# Fitting a nanobody to the omega subunit of RNA polymerase

The chosen site on the omega subunit of bacterial DNA-directed RNA polymerase posed a mixed chemical problem. A helix presented aromatic and aliphatic groups among charged ones, while a nearby strand offered backbone hydrogen bonds. A nanobody had to cover the nonpolar surface without stranding polar groups.

Target sequence: MRLEKIAAKALENVGFDRYLLSIAVAKRANELATGKEPLVEVDVKKYKYTDIALMEIAEGKLKIEVEKES

Starting nanobody: QVQLQESGGGTVQPGGSLKLSCSAAPETFSSVNSVGWFRQAPGQEREFVAGIRWSDGSTYYADSVKGRFTISRDNAMNAVYLQMNSVKAEDTAVYYCAAKDVELRKSGLEVETYWGQGTQVTVSS

Predicted starting complex, target first:
């Protein structure tokens, strides 16, 4: 899957919320950098952690759950 | 527990400027993943205005405010600001400070949002 299609699908999966997507990607990238296992089949030496996080969200392997307020 | 307090709201003329502040007390923003501003006009859904990712200070803006509003932070003062320039009538709304915290769970990432009570901004001639 081409990177622009991956980013577009990840954005769609968070309801087109660019701000939320950026926060989720940053959190997940940090987790991958500290040694957490990727949820997708990927060579971690060949991809940025942020790209891996985008792939995880785009493929539906990493779910983003937002708490409802009221 | 983090309590958010907005200040700086008021009435401003079209084309004018206003600066909003958000503070957290008694605790700091150090445990959250982002802090930002949302707004809600009567009869409309709450919408994103601007946000800061706390880990690296990256900023994000809604298209409707890009080039006119600037979000910034002061870590020493534990504060976040929204500088509103070139304001328009459509900027009239209650502005909310919001902090987001993201935690890894077994099934994915869970996002919690802490809201302030809001401060009114009115743009009128």
């Amino acid at each position: 899957m081409r990177l622009e299609k991956i980013a577009a699908k990840a954005l769609e999966n968070v309801g087109f919320d660019r701000y939320l997507l950026s926060i989720a990607v940053a959190k997940r990238a940090n987790e991958l950098a500290t040694g957490k296992e990727p949820l997708v089949e990927v060579d971690v030496k060949k991809y940025k952690y942020t790209d891996i996080a985008l792939m995880e969200i785009a493929e539906g392997k990493l779910k983003i759950e937002v708490e409802k307020e009221s | 527990q983090v309590q958010l307090q907005e200040s700086g709201g008021g009435t401003v003329q079209p084309g004018g400027s206003l600066k909003l502040s958000c503070s957290a007390a008694p605790e700091t923003f150090s445990s959250v993943n982002s802090v930002g501003w949302f707004r809600q006009a009567p009869g409309q859904e709450r919408e994103f205005v601007a946000g800061i990712r706390w880990s690296d200070g990256s900023t994000y803006y809604a298209d409707s405010v890009k080039g006119r509003f600037t979000i910034s932070r002061d870590n020493a003062m534990n504060a976040v600001y929204l500088q509103m320039n070139s304001v328009k009538a459509e900027d009239t709304a209650v502005y909310y400070c919001a902090a987001k915290d993201v935690e890894l769970r077994k099934s994915g990432l869970e996002v919690e949002t802490y809201w302030g009570q809001g401060t009114q901004v009115t743009v009128s001639s």

Nothing was measured at the bench; all structures and binding effects were computed. Residues are numbered sequentially along each chain, not by an antibody scheme. Each round made replacements in the incumbent, the best design up to that point.

## CDR3 and CDR2 against the strand and helix

Round 1 tried Val111Ser in the binder's CDR3. The valine touched target Leu20 and Val66, and its backbone paired with Glu65 and Glu67. With serine in place, the target was predicted to be engaged far worse than by the incumbent. No reliable complex emerged, perhaps because a small polar group left nonpolar surface uncovered.

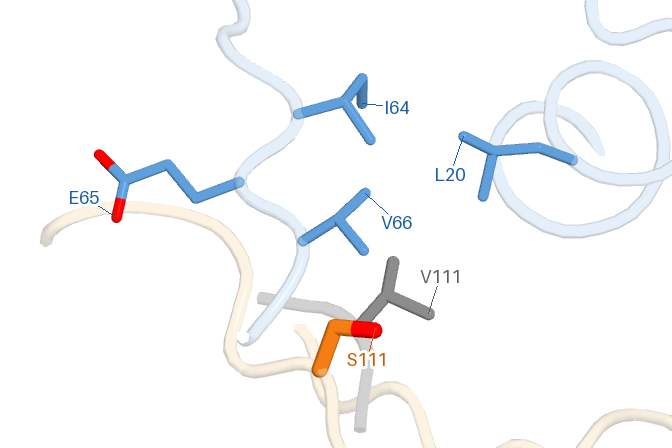
Val111Ser overlaid on the earlier pose near Leu20 and Val66, with the old side chain gray, the new one orange and target residues blue. Only one of the repeated predictions is pictured each time, with dashes for its possible hydrogen bonds; the text follows the consensus of the predictions, so the two can differ.

Round 2 combined Tyr60Gly + Thr113Arg. The CDR2 tyrosine rested against target Tyr19 and Ser22, while the CDR3 threonine had no steady partner. The pair hurt predicted binding severely, and the binder could not be placed with confidence. Losing the aromatic ring was a plausible cause, but the arginine could have contributed.

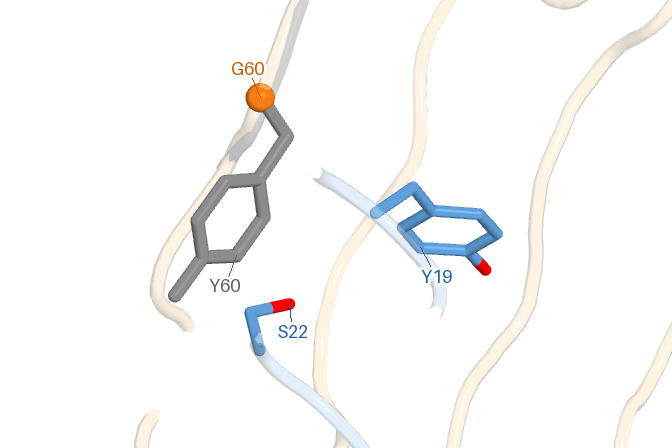
Tyr60Gly overlaid on the earlier pose beside target Tyr19 and Ser22.

Round 3 tested Leu109Tyr. This CDR3 leucine lay between Ala24 of the target helix and Leu62 and Ile64. The replacement weakened predicted affinity. Tyrosine kept those neighbors and added hydrogen bonds to Glu31 and the Arg28 backbone, but binder Leu104 lost Glu31. The ring may have competed with another part of its own loop.

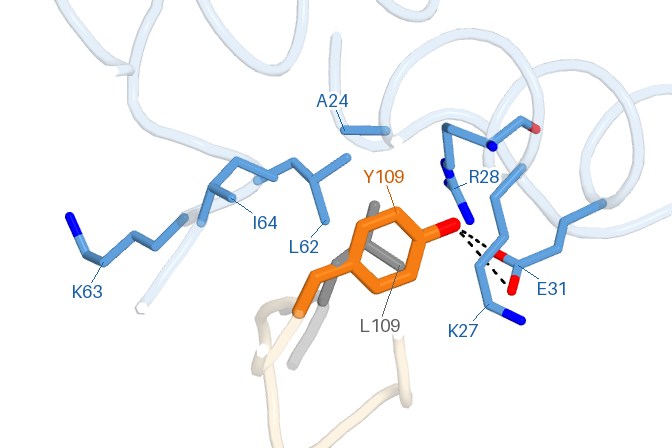
Leu109Tyr among target Ala24, Arg28, Glu31, Leu62 and Ile64.

Round 4 made Leu104Tyr, at a CDR3 residue that touched target Glu31. Carrying tyrosine, the binder was expected to underperform the incumbent. It adopted a different pose, with the ring against Leu20, Ile23, Ala24 and Lys27, which suggested that the bulky group suited the original arrangement poorly.

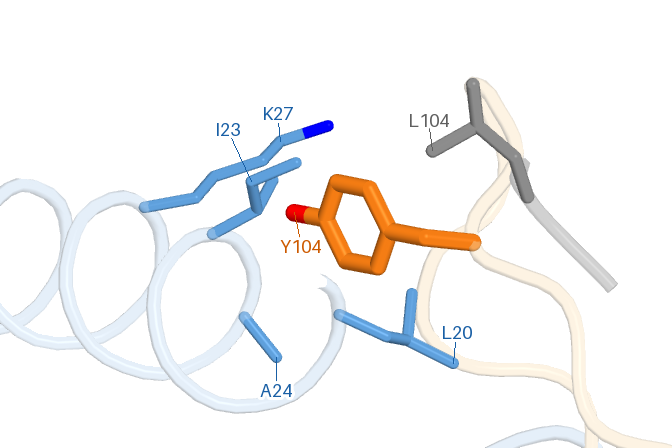
Leu104Tyr near target Leu20, Ile23, Ala24 and Lys27, with the old binder overlaid on the new pose.

## CDR1 at Tyr19 and the neighboring CDR3

Round 5 examined Ser34Pro in CDR1. The serine hydrogen-bonded to target Tyr19 and nestled against its ring and Ile23. With proline, the modelled binder held the target far less firmly and found no dependable pose. Proline removed the hydroxyl and constrained the backbone, and either could have mattered.

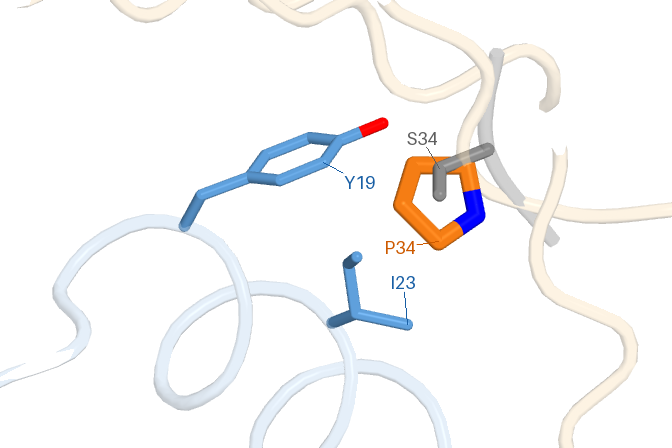
Ser34Pro overlaid on the earlier pose beside target Tyr19 and Ile23.

Round 6 tried Val111Trp, again at the valine touching target Leu20 and Val66. Introducing tryptophan sharply lowered predicted binding, leaving the complex unresolved. The indole was probably too large to fit while the backbones stayed paired.

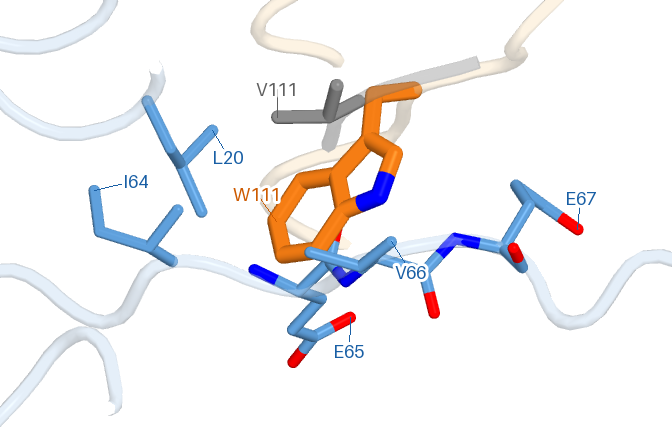
Val111Trp overlaid on the earlier pose near target Leu20, Ile64 and Val66.

Round 7 exchanged the leucine beside target Glu31 for its isomer, Leu104Ile. The target was predicted to be engaged better, and this design became the incumbent. Isoleucine contacted Lys27 and Arg28 as well as Glu31, and binder Glu103 gained a salt bridge to Lys27. The strand pairing also shifted, so that the backbone of binder Val111 now met Val66 and Lys68. Branching at the beta carbon may have favored a better-seated loop.

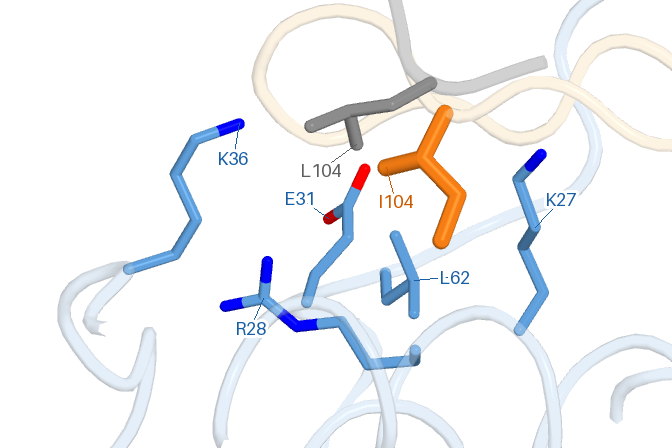
Leu104Ile beside target Lys27, Arg28 and Glu31.

Round 8 tested Ser34Asn at the serine bonded to target Tyr19. The change badly hurt predicted binding, and no credible pose was found. Although an amide can form hydrogen bonds, it probably needed more room than the hydroxyl.

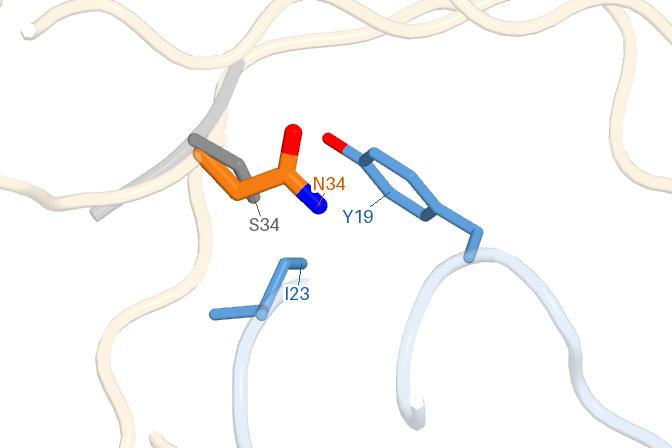
Ser34Asn overlaid on the earlier pose beside target Tyr19 and Ile23.

Round 9 tried Ser34Ile, where the serine also touched the nonpolar target Ile23. Predicted affinity was greatly weakened, with the binder's placement uncertain. Hydrophobic bulk apparently could not substitute for a small hydrogen-bonding group.

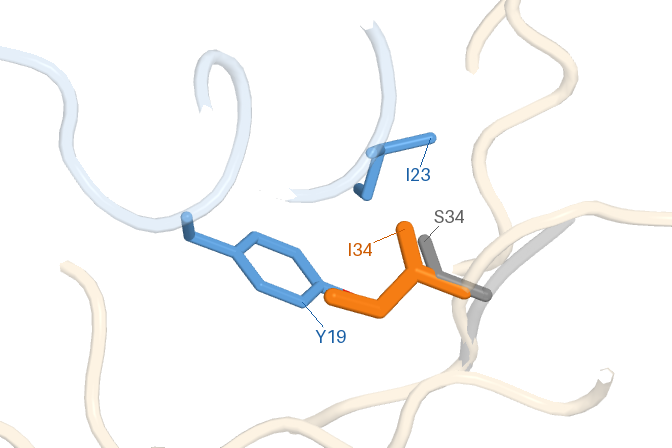
Ser34Ile overlaid on the earlier pose beside target Tyr19 and Ile23.

Round 10 paired Ser34Ala + Glu110Tyr, changing that serine and a CDR3 glutamate lying against target Val66. The variant was expected to fall far short of the incumbent. Alanine still touched Tyr19 and Ile23 but lacked the hydrogen bond, and tyrosine contacted Glu65 and Val66. Salt bridges from binder Glu103 to Lys27 and Glu112 to Lys68 disappeared. The missing hydroxyl was one possible cause, but neither replacement was tested alone.

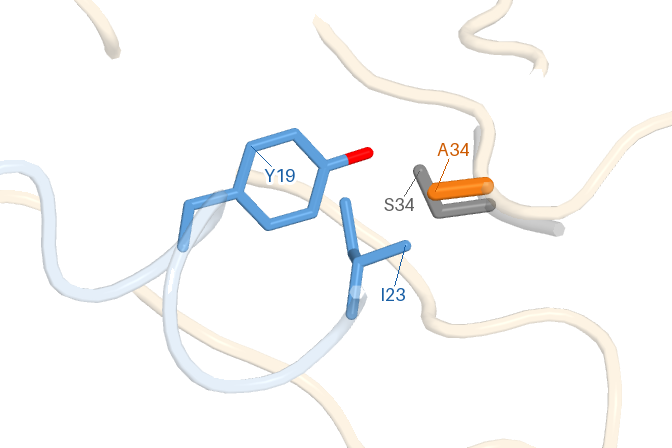
Ser34Ala beside target Tyr19 and Ile23.

## Along the strand and back to the helix

Round 11 combined Tyr60Arg + Glu112Pro. The tyrosine covered target Tyr19 and Ser22; the CDR3 glutamate formed a salt bridge with Lys68 and a hydrogen bond with Ser70. The modelled binder held the target much less firmly and had no trustworthy pose. Either the lost ring or a proline beside the paired backbone could have been responsible.

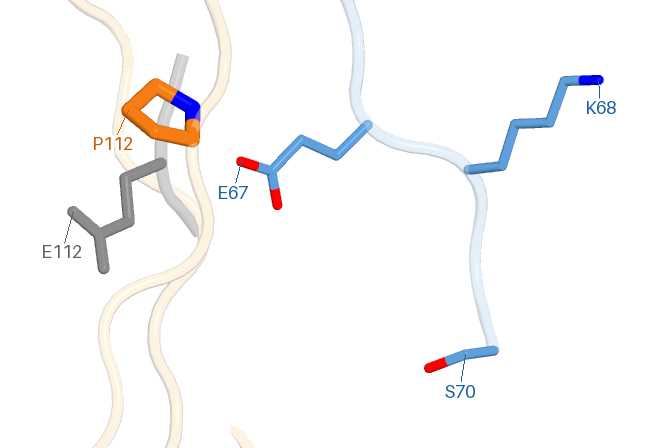
Glu112Pro near target Glu67, Lys68 and Ser70.

Round 12 tested Val111Thr. The valine now touched target Leu20, between backbone bonds to Val66 and Lys68. Introducing threonine greatly lowered predicted binding and yielded no settled complex. Since threonine nearly matches valine in shape, polarity was the likely problem, as with serine earlier.

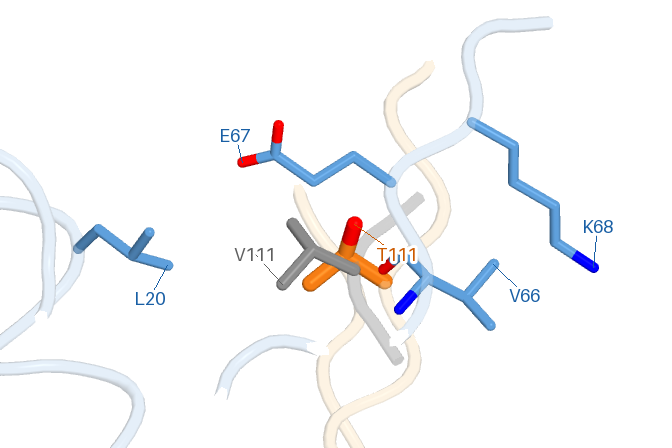
Val111Thr overlaid on the earlier pose near target Leu20, Val66 and Lys68.

Round 13 made Ile104Thr, where isoleucine met target Lys27, Arg28 and Glu31. The target was predicted to be engaged about as well as by the incumbent, which was retained. Threonine hydrogen-bonded to Glu31 and binder Val102 and Leu109 leaned on Lys27, although the Glu103 salt bridge was lost. This charged patch seemed to accept a beta-branched residue of either polarity.

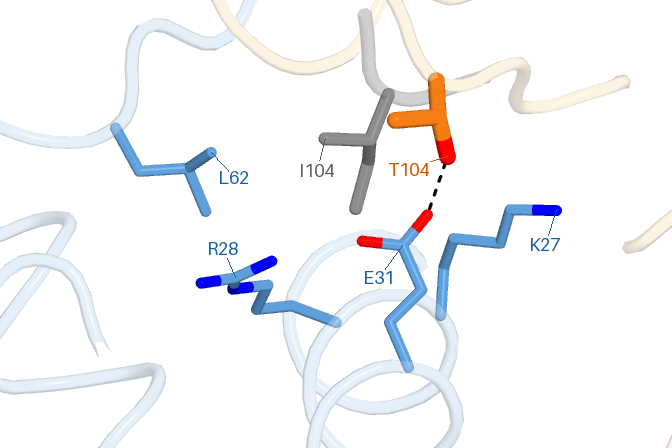
Ile104Thr beside target Lys27, Arg28 and Glu31.

Round 14 tried Ser34Met at the serine against target Tyr19 and Ile23. The change was very damaging to predicted binding, and no convincing pose remained. Even a flexible side chain appeared unable to replace the compact hydroxyl.

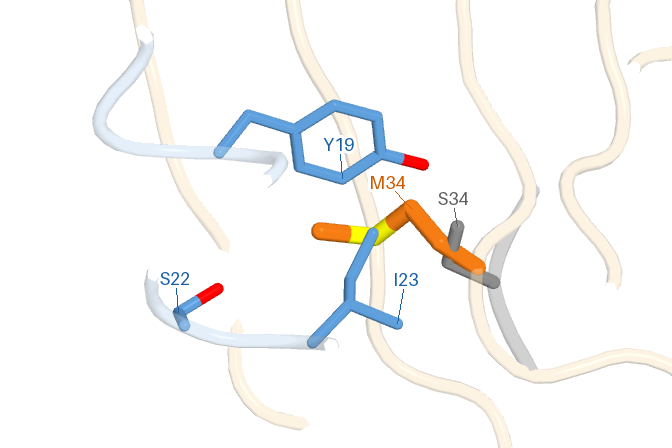
Ser34Met overlaid on the earlier pose near target Tyr19, Ser22 and Ile23.

## The middle of the helix and the CDR3 side chains

Round 15 tested Arg53Trp in CDR2. The arginine hydrogen-bonded to the backbone of target Ser22 and lay against Ala26. Predicted affinity weakened markedly, without a well-defined complex. A rigid indole presumably could not reproduce the reach and hydrogen bonding of arginine.

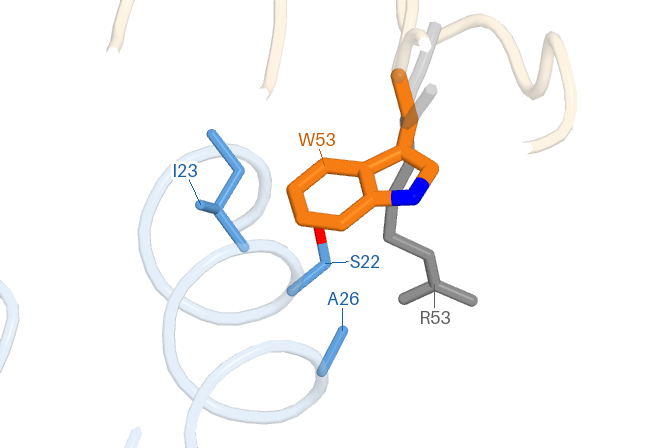
Arg53Trp near target Ser22, Ile23 and Ala26.

Round 16 tried Val102Phe in CDR3. The valine touched target Ile23, and its backbone hydrogen-bonded to Lys27. With phenylalanine included, the binder was expected to trail the incumbent by a wide margin. Its position was unresolved, possibly because the ring crowded the helix.

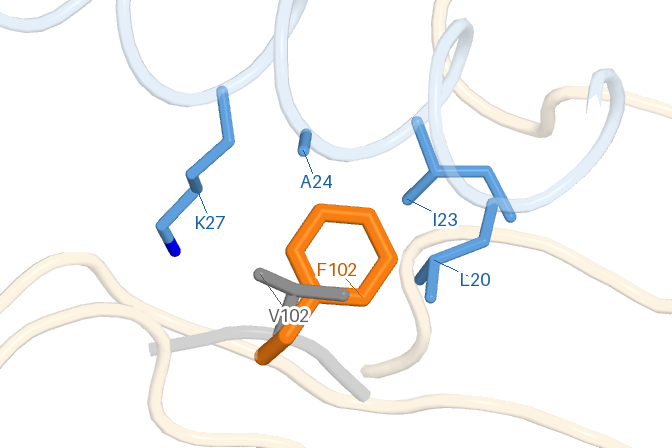
Val102Phe overlaid on the earlier pose near target Leu20, Ile23, Ala24 and Lys27.

Round 17 combined Glu103Arg + Ile104Leu. The glutamate formed the salt bridge to target Lys27, and the isoleucine touched Lys27, Arg28 and Glu31. The modelled binder held the target less firmly. In an altered pose, arginine only grazed Leu20, while leucine moved to Leu20, Ile23 and Ala24. Leucine had already fared worse than isoleucine here, so the cost of the charge reversal was unclear.

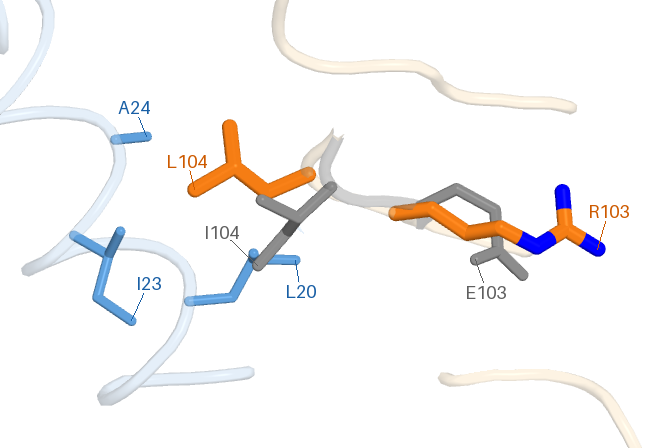
Glu103Arg + Ile104Leu near target Leu20, Ile23 and Ala24, with the old binder overlaid on the new pose.

Round 18 paired Glu110Val + Val111Ile, at the residues touching target Val66 and Leu20, respectively. Introducing them raised predicted binding, and the variant became the incumbent. Val110 stayed against Val66, while Ile111 kept its backbone bonds and reached Ile64 and Glu67 as well as Leu20. The Glu103 salt bridge was lost. Fuller nonpolar packing, removal of a charge near the acidic strand, or both may have helped, as beta-branched residues also suit strands.

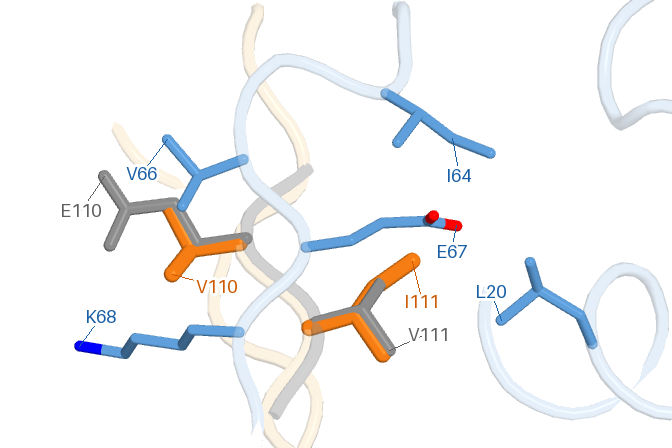
Glu110Val + Val111Ile near target Leu20, Ile64, Val66, Glu67 and Lys68.

## The assembled interface

The best design carried Leu104Ile + Glu110Val + Val111Ile. It was predicted to bind far better than the starting nanobody, with moderate confidence in its modelled interface.

Final nanobody: QVQLQESGGGTVQPGGSLKLSCSAAPETFSSVNSVGWFRQAPGQEREFVAGIRWSDGSTYYADSVKGRFTISRDNAMNAVYLQMNSVKAEDTAVYYCAAKDVEIRKSGLVIETYWGQGTQVTVSS

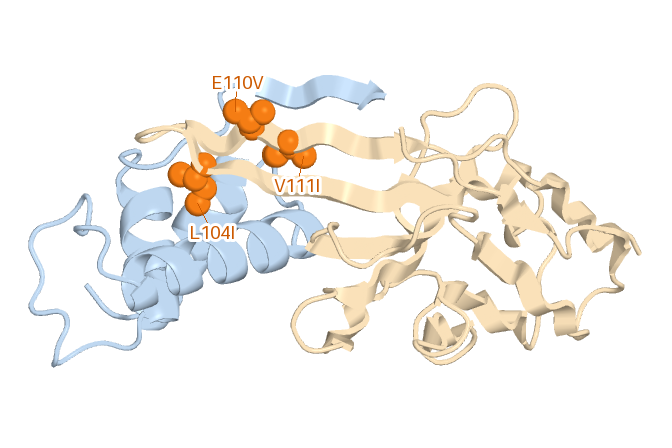
The whole final complex, with the target pale blue, the binder pale orange and the side chains that differ from the start as orange spheres.

## What the target wants

On the helix, the predictions favored enclosing target Tyr19 with binder Ser34 and the aromatic Phe38, Phe48 and Tyr60, although only the serine was probed on its own. They also favored Arg53 reaching the Ser22 backbone, a compact Val102 against Ile23, and isoleucine or threonine at binder position 104 near Glu31.

Along the target strand, they favored CDR3 backbone pairing supported by aliphatic side chains: leucine at 109 and valine or isoleucine at 111, best as Ile111 together with Val110. The salt bridge to Lys27 appeared dispensable. They disfavored replacing Ser34, putting polar residues at 111, and placing aromatic rings at binder positions 53, 102, 104, 109 or 111.